# Reading a nanobody interface with a TIGR02453 family protein

A tryptophan on a β-strand, flanked by other tryptophans and a run of glutamates, marks this site on a TIGR02453 family protein from Eubacteriales. We follow a nanobody against it one mutant at a time, comparing each with the baseline, the best design so far.

Target sequence: MFEGFSGATVDFMWGIRFNNEKSWFEAHKEEYLTHFQRPMKALANEVYDRFLDKHPDLDLVCKVSRIYRDARRLFGRGPYKDHLWLSLVRPHVEPGSEPVFWFELEPEGWSCGMGFWMAPAVTMAKLRARMDRDPKPMEQLARRLNKQDQFILEGEDYKRPKAAPSPLLQPWYSKKSFALSHSAPHQELLWSHDLADTLVDSFEFLLPYYQYILSLSGDPDPRQA

Starting nanobody: EVQLVESGGGLVQAGGSLRLSCAASGFTFSRSIMGWYRQAPGKQRVVVASIFDEANPLYPDSVKGRFTISRDNAKNTVYLQMNSLKPEDTAVYYCAKKGPFRGGLLHWGQGTQVTVSS

Numbering runs sequentially along each chain, without an antibody numbering scheme. The central tryptophan is target W102, accompanied by target W85 and W117, and the glutamates are target E104, E106 and E108. The nanobody lays its third binding loop, CDR3, over the tryptophans, while CDR1, CDR2 and the framework meet the surrounding surface. Residues below belong to the nanobody unless labelled as the target's.

Every structure and every effect on binding described here comes from computation, not experiment.

## 1. F52Y/L58I/F101W/L105V

In CDR2, F52 rests on target S183, A184 and P185, and L58 on target W14, P107 and E108. In CDR3, F101 sits in a largely hydrophobic patch of target V100, W102, G115, F116 and W117, while L105 meets target F75 and W117.

This mutant is predicted to bind far more weakly and is discarded. Y52 keeps only target S183, I58 loses target P107, and V105 makes no lasting contact. W101 trades target G115 and F116 for W85. Poorer packing at several places may add up, but no single edit can be blamed.

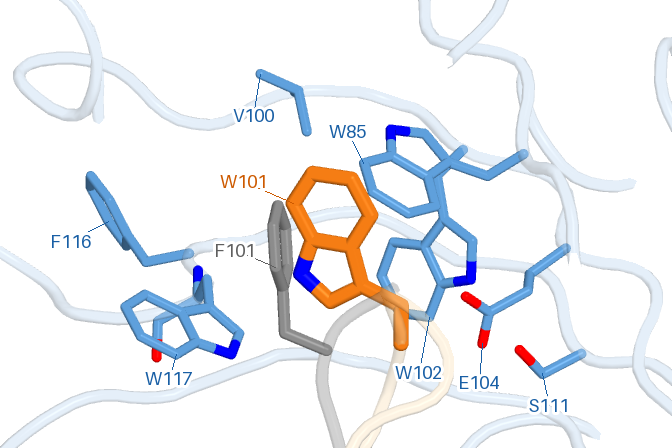
F101W near target W85, W102 and W117, with the old side chain in gray, the new one in orange and target residues in blue. Throughout, dashed lines are the polar contacts of just the one model drawn; some don't hold up in repeat predictions, and the text doesn't count them.

## 2. G99I

G99, in CDR3, has no stable contact with the target.

Predicted binding is essentially unchanged, so glycine stays. Isoleucine finds no partner either. Elsewhere, the F101 backbone gains a hydrogen bond to target E104 while R45 loses one to target G76, and such shifts may cancel out.

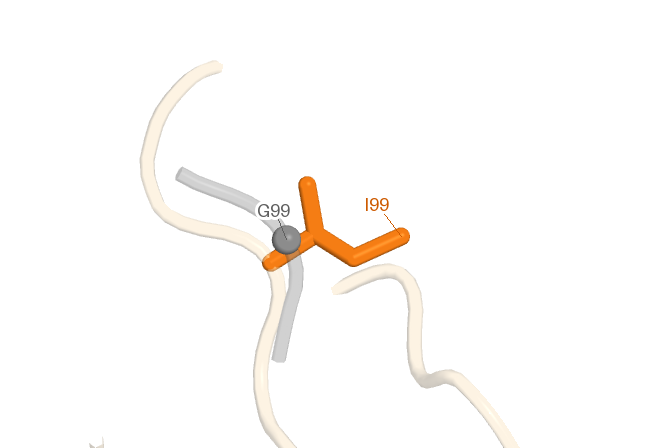
G99I, with no target residue near enough to draw.

## 3. S32H/N56H/R102P

S32 in CDR1 grazes target E154, and N56 in CDR2 has no regular partner. R102 in CDR3 lies against target W85 and W102 and hydrogen-bonds to target S87.

Together these edits are predicted to improve binding, and all three enter the baseline. H32 still only grazes target E154, but H56 reaches target P185. P102 retains both tryptophan contacts and adds target E104, while the G104 backbone gains hydrogen bonds to target H83 and E104. Proline's ring suits aromatic surfaces and may steady the loop, although its share of the gain is not isolated.

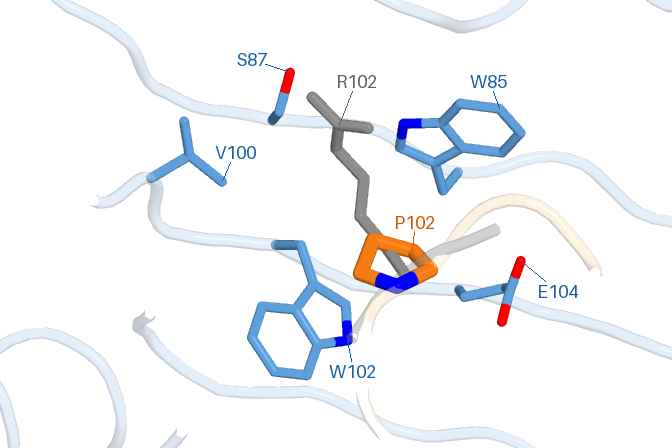
R102P beside target W85, S87, W102 and E104.

## 4. T28V/H56N/L105K

T28 in CDR1 touches target I152, H56 touches target P185, and L105 leans on target W117.

The mutant is predicted to bind about as tightly as the baseline, which stands. V28 and K105 keep those partners, but N56 loses its contact, and K105 brings a positive charge near target R73. A restored hydrogen bond from S50 to target R17 may offset these costs.

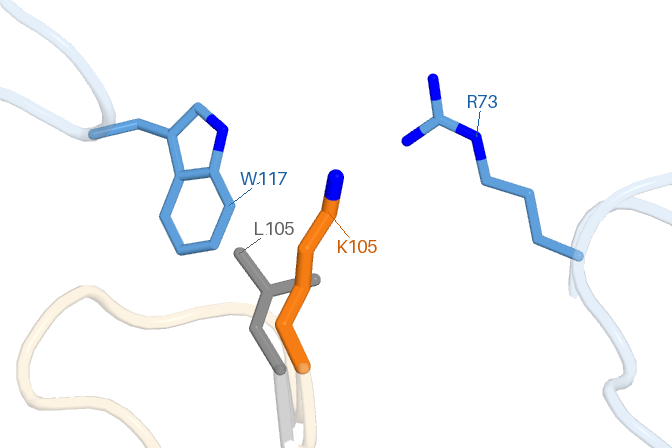
L105K with target R73 and W117.

## 5. S50F/F101M/G104K

S50 in CDR2 hydrogen-bonds to target E108, F101 occupies the hydrophobic patch, and the G104 backbone bonds to target H83 and E104.

The combination is predicted to impair binding severely and is dropped. F50 touches target E108 but has no hydroxyl to bond with it, and K104 loses both backbone bonds. M101 keeps most of the patch. The lost polar contacts are a plausible cause, perhaps partly because glycine allows backbone shapes that lysine disfavors.

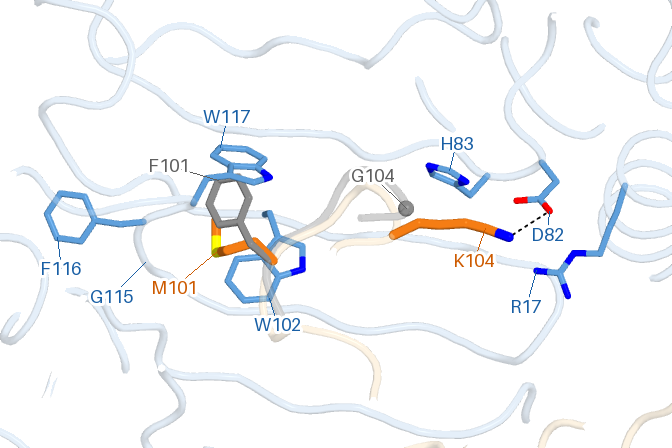
F101M and G104K among target R17, H83, W102 and W117.

## 6. T28V/E54P/A55R/L105K

T28 contacts target I152 and L105 contacts target W117. Neither E54 nor A55, both in CDR2, engages the target consistently.

This mutant is predicted to bind more tightly and becomes the baseline. V28 and K105 keep the same partners, and P54 and R55 acquire none. Nearby, however, D53 now meets target P185 and L58 regains target P107, while K98 recovers a salt bridge to target E106. Since T28V/L105K brought no net gain in mutant 4, a reshaped CDR2 is a reasonable explanation, though that comparison is clouded by the earlier H56N.

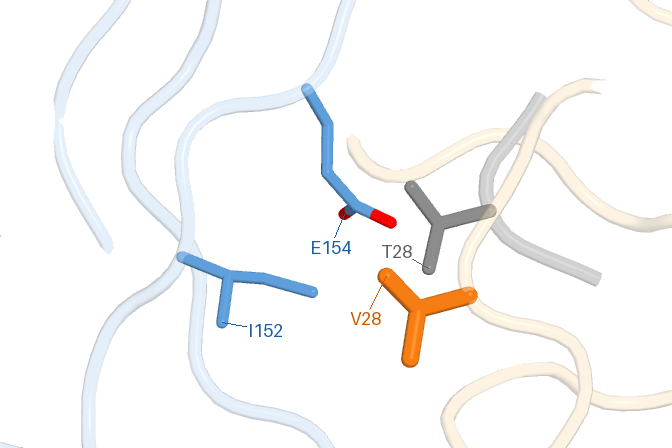
T28V next to target I152 and E154.

## 7. F101G

F101 spans target V100, W102, G115, F116 and W117, and glycine removes its whole side chain.

Predicted binding hardly changes, and the baseline keeps F101. G101 only brushes target W102 and E104, with no compensating contacts elsewhere. The contacts do not explain this result, which warns that a well-packed side chain need not be indispensable.

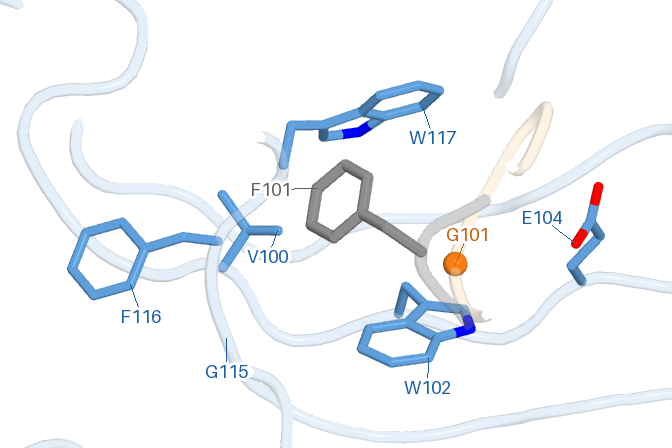
F101G with target V100, W102, F116 and W117.

## 8. S50A/F52Y/F101Y/K105R

S50 hydrogen-bonds to target R17 and E108, and F52 covers target E108 and S183 through P185. F101 sits in its patch, with K105 against target W117.

Much weaker binding is predicted, so none of these edits is kept. A50 loses both hydrogen bonds. Y52 bonds to the backbone of target S183 but leaves target E108, Y101 loses target W102, and R105 stays on target W117. Removing the serine hydroxyl may be costly, as may accommodating the new tyrosine hydroxyls.

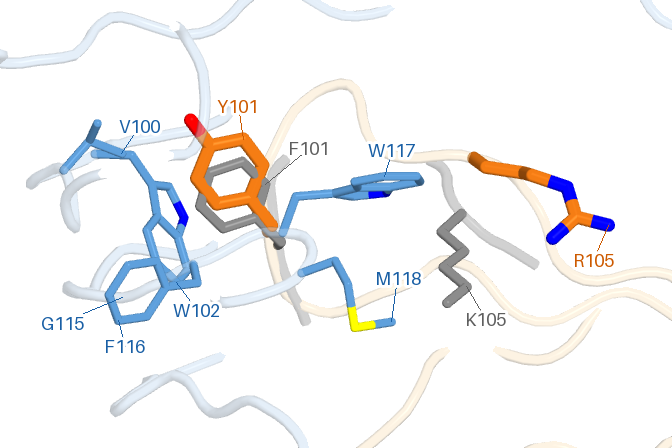
F101Y and K105R near target V100, W102, F116 and W117.

## 9. I33V/F52Y/D53W/F101V

I33 in CDR1 lies against target E106 and E108. F52 meets target E108 and S183 through P185, D53 touches target P185, and F101 covers the hydrophobic patch.

These edits are predicted to impair binding greatly, leaving the baseline in place. V33 loses target E106, Y52 retains only target S183, and W53 settles on target A184 and P185. V101 covers less of the patch, and R31 loses its hydrogen bonds to the backbone of target D149 and Q150. A bulkier CDR2 may be disturbing the neighboring CDR1.

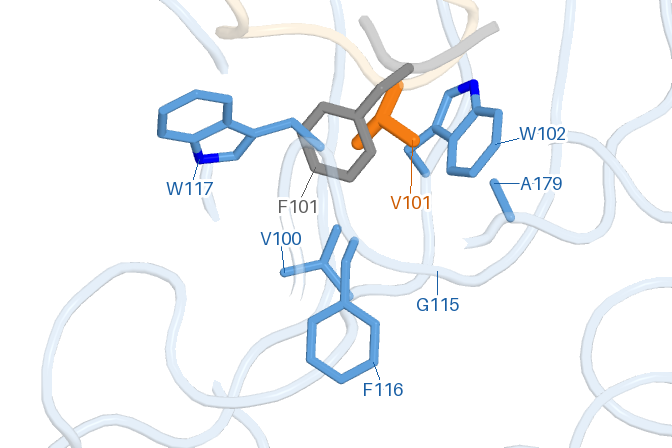
F101V amid target V100, W102, F116 and W117.

## 10. R31Y/S50N/P100E/F101R

R31 bonds to the backbone of target D149 and Q150, and S50 to target R17 and E108. In CDR3, P100 rests on target E154 and F101 on the hydrophobic patch.

The mutant is predicted to bind far more weakly and is set aside. Its placement on the target is too uncertain for new contacts to be read. Chemistry suggests possible penalties: a glutamate beside target E154, a charge in a hydrophobic patch, and disrupted hydrogen bonds.

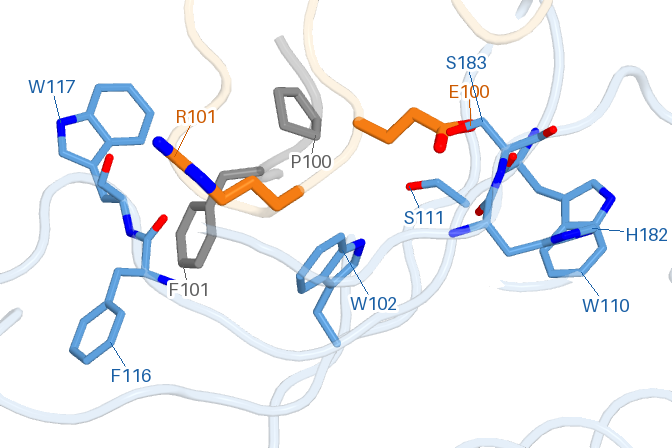
F101R and P100E, overlaid on the baseline pose, with target W102, F116, W117 and H182.

## 11. F101P

Proline replaces the ring that reaches across the patch from target V100 to W117.

This edit is predicted to impair binding, so F101 remains. P101 touches only target W102, and the nanobody shifts. V28 leaves target I152, and R31 exchanges its bonds to the target backbone for a salt bridge with target E154. Because glycine is tolerated here, proline's backbone constraint is a likelier cause than the missing phenyl ring.

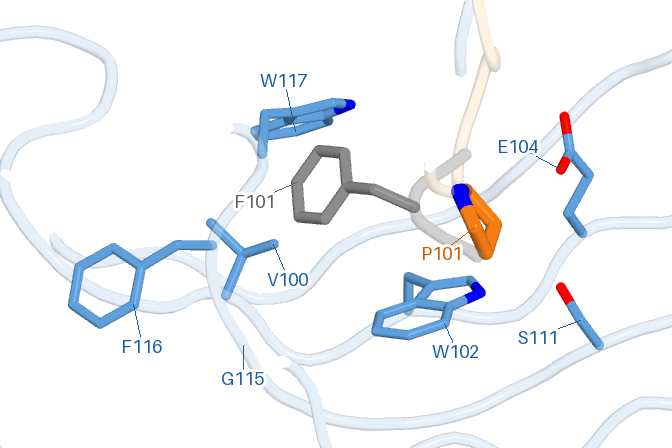
F101P with target V100, W102, E104 and W117.

## 12. G99I

G99 still lacks a lasting contact, but the baseline now carries the edits of mutants 3 and 6.

This time the mutant is predicted to bind more tightly, and I99 is carried forward. It packs against target W117, while Q44 gains a hydrogen bond to the backbone of target G76. A branched hydrophobic side chain suits a tryptophan face. The intervening edits, perhaps R102P or L105K in the same loop, presumably bring that face within reach.

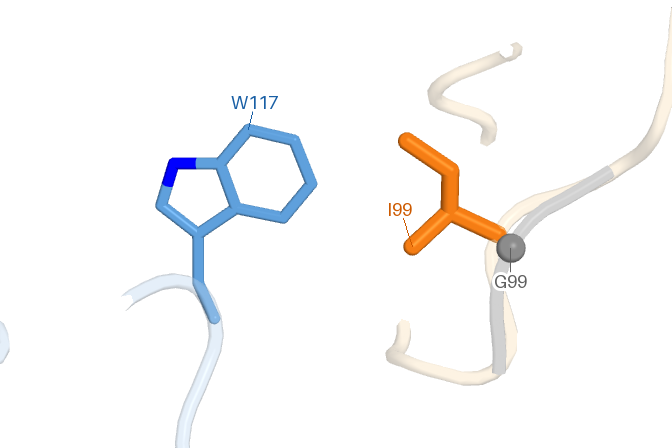
G99I beside target W117.

## 13. P102S

P102 nestles against target W85, W102 and E104.

Serine is predicted to weaken binding, and proline stays. S102 touches target W117 instead, and I99 loses that contact. K98 gives up its salt bridge to target E104 and approaches the like charge of target R17. These knock-on changes suggest that proline organizes CDR3 as well as packing on the target.

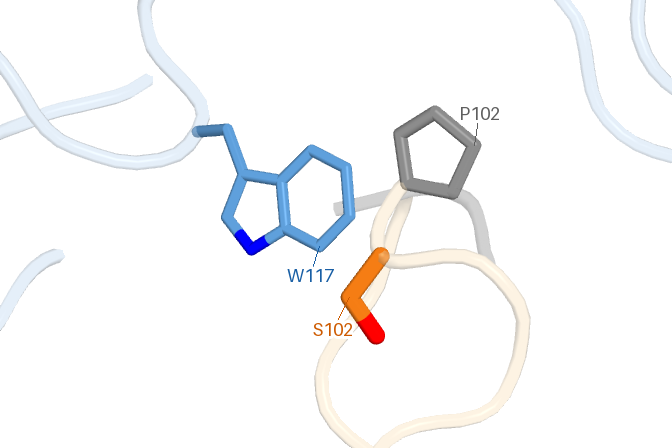
P102S near target W117, with the baseline nanobody overlaid on the mutant's pose.

## 14. F101G/P102S/K105L

F101 covers the hydrophobic patch, P102 meets target W85, W102 and E104, and K105 lies along target W117.

This mutant is predicted to bind more weakly and is not adopted. The G101 backbone bonds to target E104, and both S102 and L105 touch target W117. K98 switches its salt bridge from target E104 to E108 and again nears target R17. The resemblance to mutant 13 points to P102S as the likely cause.

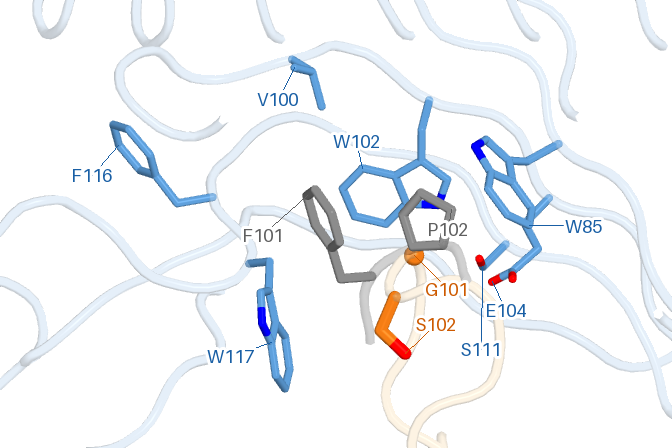
F101G and P102S among target W85, W102, E104 and W117.

## The resulting design

The best design is mutant 12, which carries T28V/S32H/E54P/A55R/N56H/G99I/R102P/L105K. It is predicted to bind far more tightly than the starting nanobody, and its interface is modelled with confidence.

Final nanobody: EVQLVESGGGLVQAGGSLRLSCAASGFVFSRHIMGWYRQAPGKQRVVVASIFDPRHPLYPDSVKGRFTISRDNAKNTVYLQMNSLKPEDTAVYYCAKKIPFPGGKLHWGQGTQVTVSS

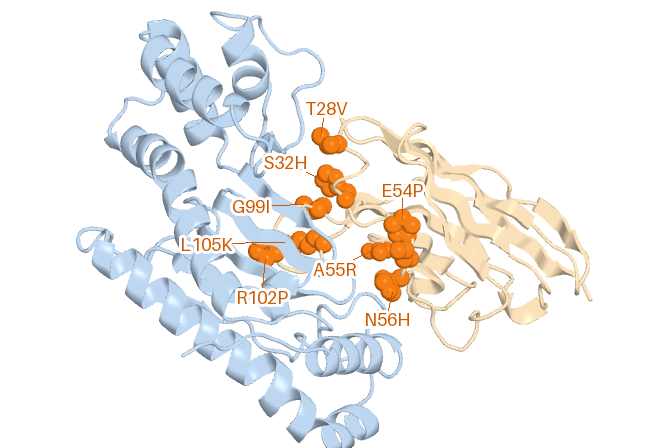
The whole final complex, with the target in pale blue, the nanobody in pale orange and side chains that differ from the start as orange spheres.

## What this target wants from a binder

The predictions favor a CDR3 that presents compact nonpolar side chains to the tryptophans. Proline at 102 suits target W85 and W102, and isoleucine at 99 helps when it can reach target W117. Beside them, the positive K98 pairs with target E104 and E106. Phenylalanine fits position 101, yet glycine does about as well in the one direct comparison.

Outside CDR3, the favored designs keep a small hydroxyl side chain at 50 for target R17 and E108, phenylalanine at 52 for target S183 through P185, and arginine at 31 for the backbone around target D149. I33 and L58 add nonpolar packing. None of these positions is tested alone.

The predictions argue most directly against proline at 101 and serine at 102. Replacing S50, introducing F52Y, or placing tryptophan, tyrosine, methionine, valine or arginine at 101 always accompanies a large predicted loss of binding, but only in combined edits, so each is a suspected liability whose individual cost is unknown.